# Reviewing a minibinder against an Enterococcus mundtii MazG-domain protein

The target is an Enterococcus mundtii protein annotated as containing the putative catalytic core domain of the NTP pyrophosphohydrolase MazG. The sequence used may be a single domain of it. The site is a mostly helical, largely hydrophobic surface with some polar and charged residues.

Target sequence: MNELTINIEKWAKNKGLDQAQPEKQMLKVIEELGKVGAGMARGNLKAVKDGIGDTLVTLIISAMQHGLTAEEYLVQA

Starting minibinder, 71 residues: SESLTAKALRYAMGFLEFLIDALENGEPGSPRKKRVINFVIDFAEKAKNSDLTDEEIVEEFVKEVEDFINS

Predicted structure:
């Protein structure tokens, strides 16, 4: 179960982030994913874990902009 | 039909899932792990320094991921 995901969705809706531009949000996703890769290349576990968290937040917001819930995108093939 | 940004979302999610699994279960120095790591680093840097519009960058991301998958 992903209560953290549900709480992030509530927070993002309260901030209006789900109404922002999808392209700009996707650029944030790409940036954070790059930080995960950079952390892994350097062997910096803290940077990797922080980057994974940030990437998940940006992905959840992107999914909301497409009308998806955590359940919907968690079951996509 | 699936929008460009929805397709990019699926691809980015797939890369994150792969990197998480590679962190926990992958062998050090795996060629596929290195390819994915280098792709996400290189594309993020390119996008950050690009003159392209946001939409054009997302389009390029989708295209390069598809080329990556087929290579």

Binder helix 1 runs from target P22 and H66, past L59 and L33, to L45 and V48. Helix 2 covers the target from I30 to M40, including the glycines G34 and G37. Helix 3 meets target E23, K24, M26, L27 and I30.

Every structure and effect on binding described here is computed, not measured. Each trial mutates the incumbent, the best design so far.

## Trial 1: L9Y, L19M, V40M

With L9Y, L19M and V40M, predicted binding is greatly reduced. In the incumbent, L9 sits against target L59, S62 and A63, L19 against V36 and M40, and V40 against L33 and G34. The variant has no reliable placement. Larger or longer side chains may crowd these sites, but none is tested alone.

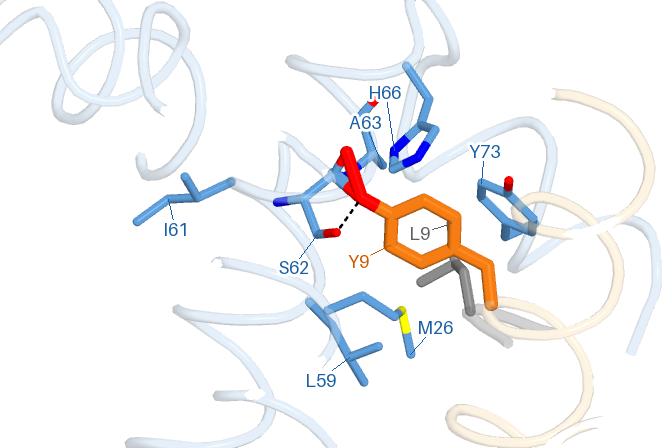
L9Y is shown with the old side chain gray, the new one orange, and target residues including L59, S62 and A63 blue. The close-ups each come from a single predicted structure, whose polar contacts are dashed; some don't hold up in repeat predictions, and the text doesn't count them.

## Trial 2: M13A, K33G

The M13A and K33G variant underperforms in silico. Binder A13 keeps methionine's contact with target Y73 and adds L59, while G33 gives up a faint contact with target M40. Binder L23 also loses target V48. Alanine may bury too little surface, though the two mutations are not separated.

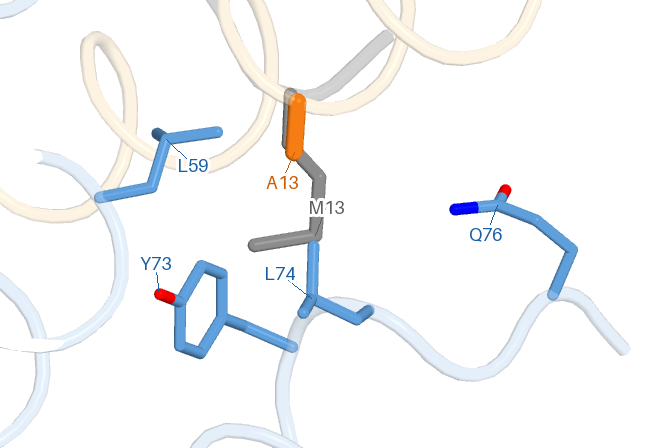
M13A is shown with target L59 and Y73.

## Trial 3: A8I, A12L, I37Q

Predicted affinity decreases sharply with A8I, A12L and I37Q. Binder A8 rests on target M26, A12 grazes V29, L33 and L59, and I37 covers G37 and M40. The model cannot place the variant with confidence. The alanines may have little room to grow, and glutamine brings a polar amide to a nonpolar patch.

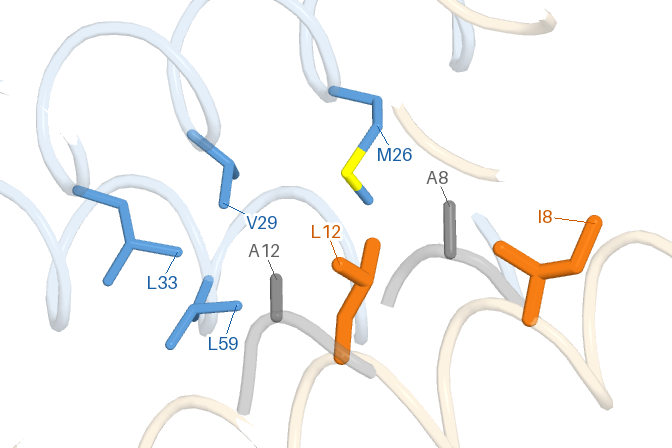
A12L and A8I are laid onto the incumbent's pose near target M26, V29, L33 and L59.

## Trial 4: K33I, D54R, F61L

K33I, D54R and F61L make the design much less likely to bind, by the model. Binder D54 forms a salt bridge with target K24, F61 leans on I30, and K33 only brushes M40. No dependable complex emerges. Arginine could repel target K24, and leucine could cover I30 less well.

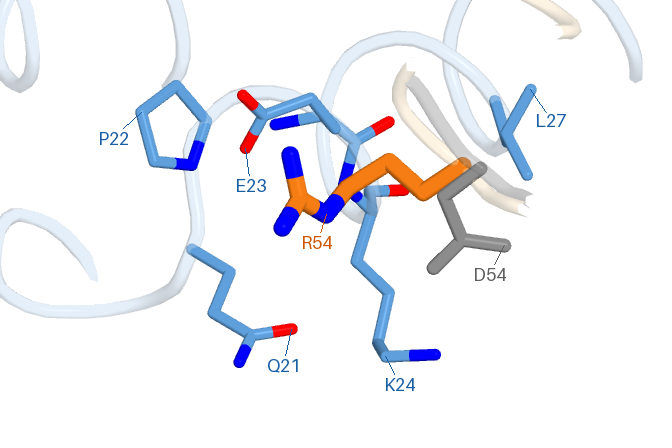
D54R is laid onto the incumbent's pose beside target E23, K24 and L27.

## Trial 5: L9K, L23M

The L9K and L23M variant is expected to be a far weaker binder. Its bound arrangement is uncertain. Lysine would put a charge where binder L9 meets target L59 and A63, a plausible penalty. Replacing binder L23, which touches target L45 and V48, may also contribute.

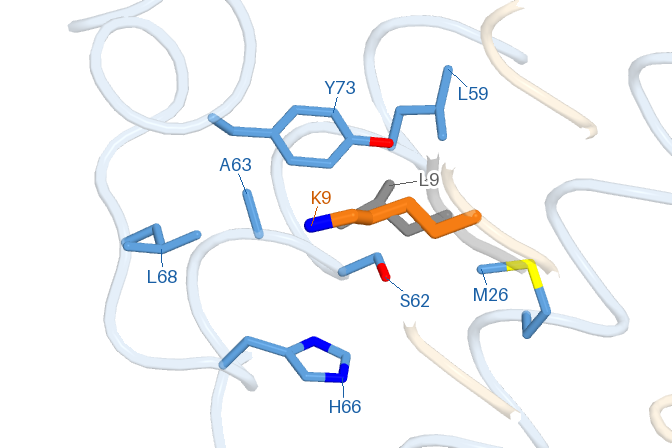
L9K is shown among target L59, S62, A63 and H66.

## Trial 6: L9F, M13A, L23E

Combining L9F, M13A and L23E greatly reduces predicted binding. The mutations add bulk beside target S62 and A63, shorten the side chain facing Y73, and bring a carboxylate toward L45 and V48. Without a trustworthy pose, their effects cannot be untangled.

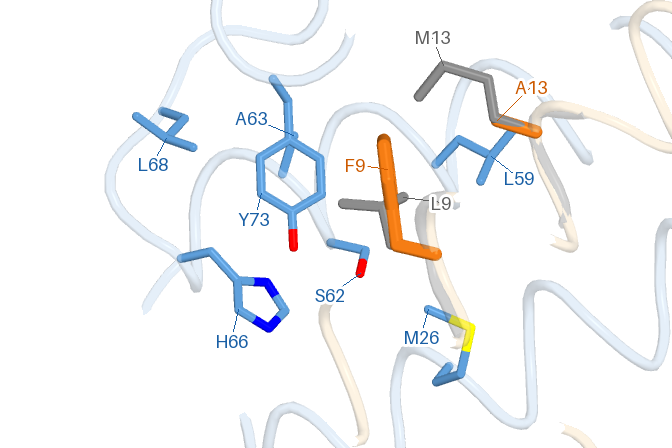
L9F and M13A appear with target L59, A63 and Y73.

## Trial 7: T5V, D54K

With T5V and D54K, the design underperforms by a wide margin in silico. Binder T5 touches target P22 and E23 and hydrogen bonds to H66. Valine has a similar shape but no hydroxyl, and lysine cannot replace the salt bridge from binder D54 to target K24. Either loss could matter, but the model settles on no clear complex.

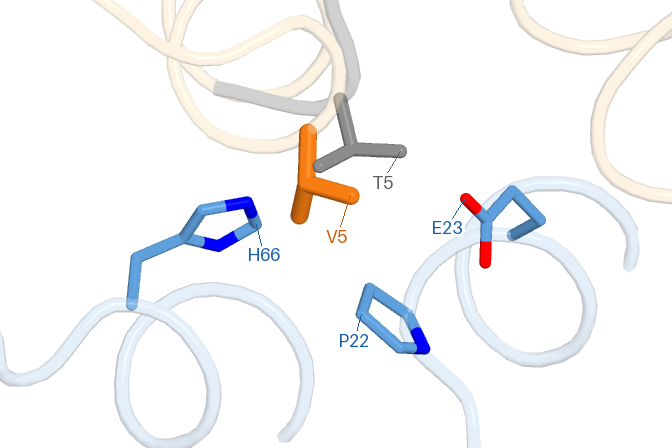
T5V is laid onto the incumbent's pose near target P22, E23 and H66.

## Trial 8: E17R, K33G

E17R and K33G improve predicted binding, and the variant becomes the incumbent. Binder E17 has no persistent target contact, whereas the longer R17 reaches target A77 and hydrogen bonds to its backbone. As in trial 2, binder position 33 loses its faint touch on target M40, and L23 loses V48. Since both trials include K33G, the difference probably lies in gaining arginine, keeping M13, or both.

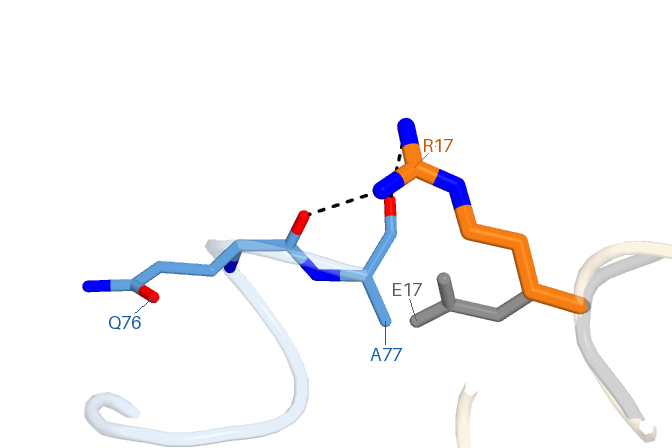
E17R is shown beside target Q76 and A77.

## Trial 9: L16N, A47S, D54A

Predicted affinity increases with L16N, A47S and D54A, which are carried forward along with E17R and K33G. Binder L16 contacts target L33, T55, L56 and L59, while N16 keeps only T55 and L59. Binder S47 makes a new, slight contact with target L27. Binder A54 loses the salt bridge but lies against target E23, K24 and L27, so that charge pair appears dispensable here.

Elsewhere, binder L19 picks up target V36 and L23 regains V48. Helix 1 may be seating better, but no single mutation can take the credit.

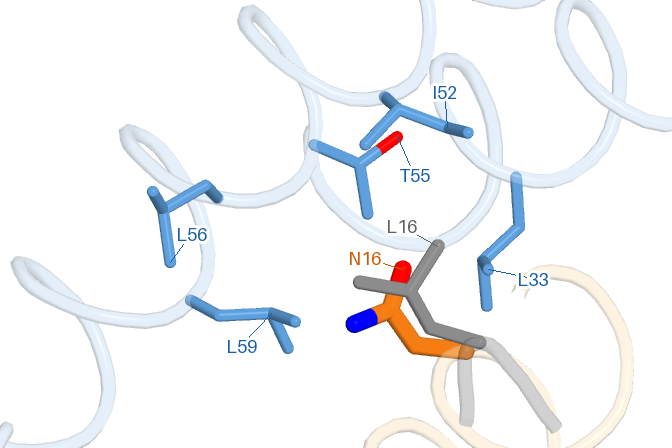
L16N is shown among target L33, T55, L56 and L59.

## Trial 10: A8V, M13W, V40H

By the model, A8V, M13W and V40H leave the design far less likely to bind. All three enlarge side chains already touching the target: A8 at M26, M13 at Y73, and V40 at L33 and G34. Crowding is a reasonable inference, although there is no reliable pose to confirm it.

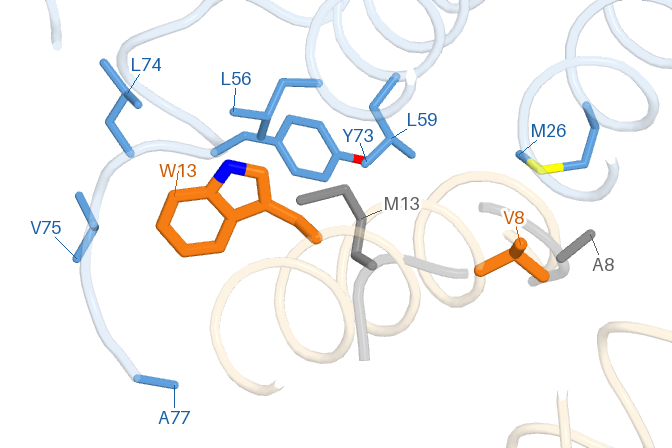
M13W and A8V appear with target M26, L59 and Y73.

## Trial 11: L9F, I20V

L9F with I20V strongly reduces predicted binding. In this incumbent, L9 contacts target M26, S62, A63 and H66. Phenylalanine keeps S62 and A63 but trades M26 and H66 for L59, L68 and Y73, suggesting that the ring does not fit where leucine sits. Binder V20 still touches target I52, though its smaller size may carry a cost.

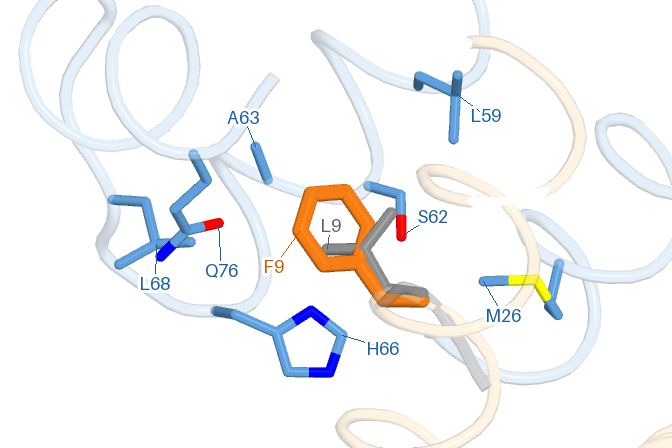
L9F is shown with target M26, L59, H66 and L68.

## Trial 12: A12L, M13W

A much weaker binder is expected from A12L and M13W. Binder L12 presses on target M26 and V29, which alanine only grazes, and W13 reaches L56, L59 and L74 as well as Y73. Binder T5 gains packing against target M26 and H66. However, binder A6 loses its backbone hydrogen bond to H66, L9 loses M26, and V40 loses G34. The added bulk seems to shift the binder at the expense of existing contacts.

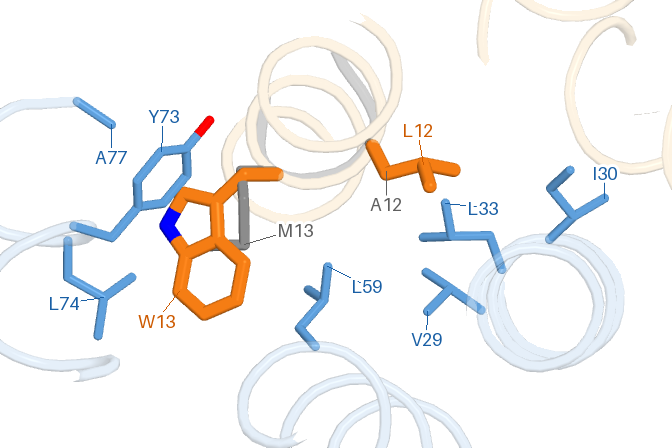
M13W and A12L appear with target V29, L59, Y73 and L74.

## Trial 13: R10E, A12G, M13V

R10E, A12G and M13V bring a large decrease in predicted affinity. The variant cannot be placed reliably. Binder R10 has no lasting target contact, so contacts do not explain its role. Glycine and valine both favor helices less than the residues they replace, and valine may fit poorly against target Y73.

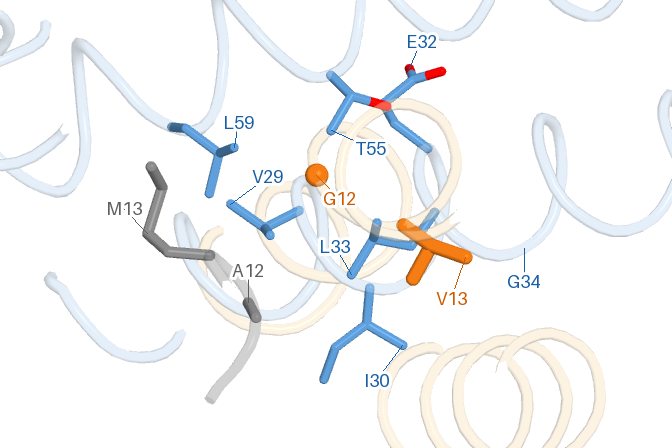
M13V and A12G are laid onto the incumbent's pose near target V29, L33 and L59.

## Trial 14: L9F, N49K

The L9F and N49K variant heavily underperforms in silico. Binder F9 again exchanges target M26 and H66 for L59, L68 and Y73, while position 49 makes no consistent contact before or after. Together with trial 11, this points to phenylalanine as the likely cause.

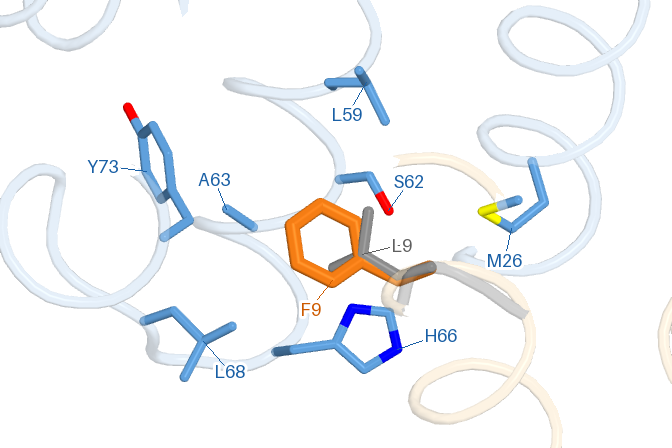
L9F is shown with target M26, H66, L68 and Y73.

## Trial 15: T5S, F15W, A44L

Predicted binding is much reduced by T5S, F15W and A44L. Binder F15 lies against target L33 and A44 against I30, so larger replacements may hold the helices apart. Serine keeps the hydroxyl of T5 but lacks its methyl group. No convincing complex is available to distinguish these effects.

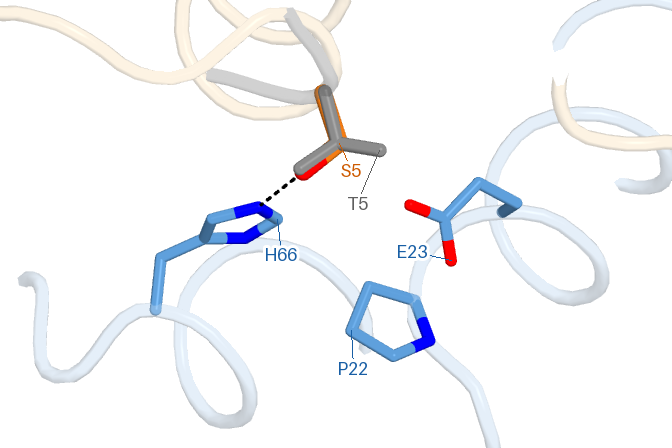
T5S is shown beside target P22, E23 and H66.

## Trial 16: T5S, F43I

With T5S and F43I, the model finds the design far less likely to bind. Binder S5 retains target P22 and the hydrogen bond to H66 but loses E23. Binder I43 touches target I30, as phenylalanine does. Both mutations trim nonpolar surface, but the modest contact changes do not fully explain so large a drop.

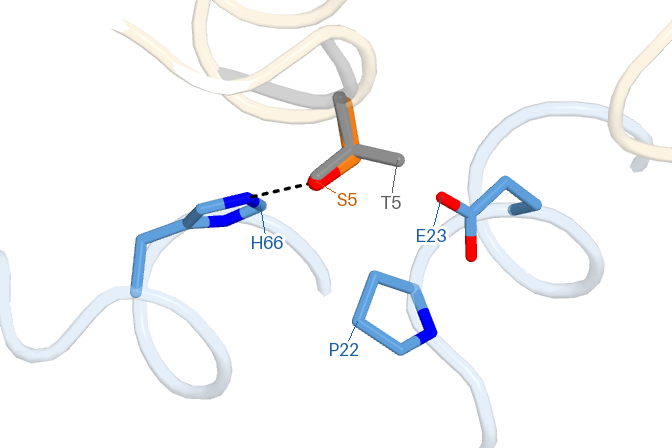
T5S appears with target P22, E23 and H66.

## Trial 17: N16L, V40T, A54N

Predicted affinity decreases steeply with N16L, V40T and A54N. The restored binder L16 regains target L33 and L56 but loses L59. Binder T40 only skims target L33, G34 and G37, where valine rests firmly on the first two, and N54 loses K24. Elsewhere, binder I37 gains target A41 and L9 loses M26. A hydroxyl on the nonpolar patch facing position 40 is a plausible cost, so this trial does not establish that asparagine is preferable at 16.

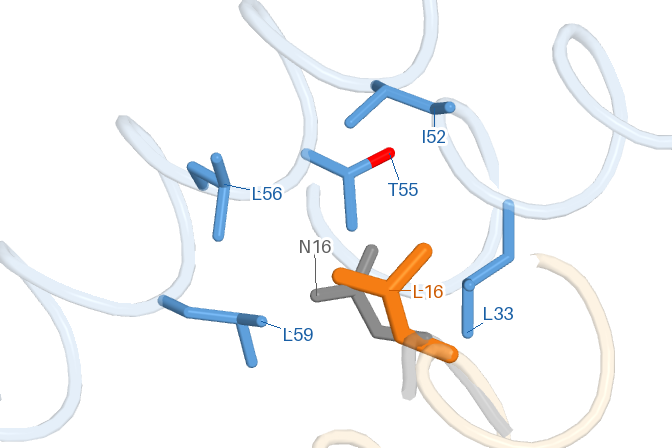
N16L is shown among target L33, T55, L56 and L59.

## The final design: L16N, E17R, K33G, A47S, D54A

The best design is the trial 9 variant, which includes the trial 8 mutations. It far outperforms the starting design in silico, and its interface is predicted with confidence.

Final sequence: SESLTAKALRYAMGFNRFLIDALENGEPGSPRGKRVINFVIDFAEKSKNSDLTAEEIVEEFVKEVEDFINS

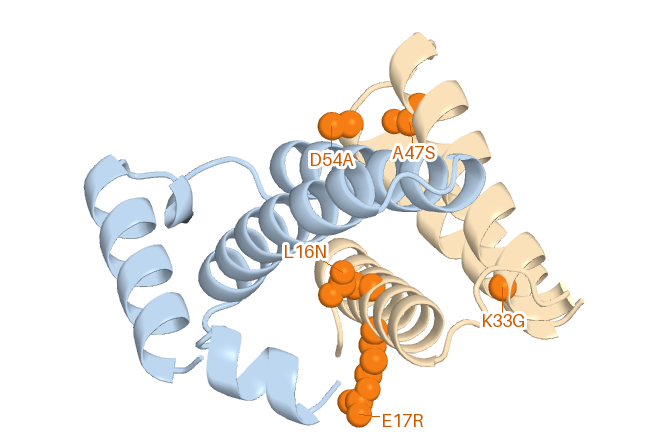
The final complex is shown with the target pale blue, the binder pale orange, and side chains that differ from the start as orange spheres.

## What this target wants from a binder

The predictions favor a closely fitted hydrophobic face. Because mutations are always combined, preferences at single positions are inferences.

On binder helix 1, they favor threonine at 5 for the hydrogen bond to target H66, small alanines at 8 and 12, leucine at 9, and methionine at 13 against target Y73. Binder F15, L19, I20 and L23 extend the nonpolar strip. Asparagine is accommodated at 16, and arginine at 17 reaches target A77.

On helices 2 and 3, nonpolar I37, V40 and I41 cover the target's glycines, F43, A44 and F61 surround target I30, and I57 and V58 meet target L27 and M26. Alanine suffices at binder position 54.

The predictions argue against aromatic or charged residues at binder position 9, extra bulk at 8, 12 and 13, shortening M13, larger or polar residues at 40, and positive charge at 54. New contacts appear not to pay when they displace those already made with target M26 and H66.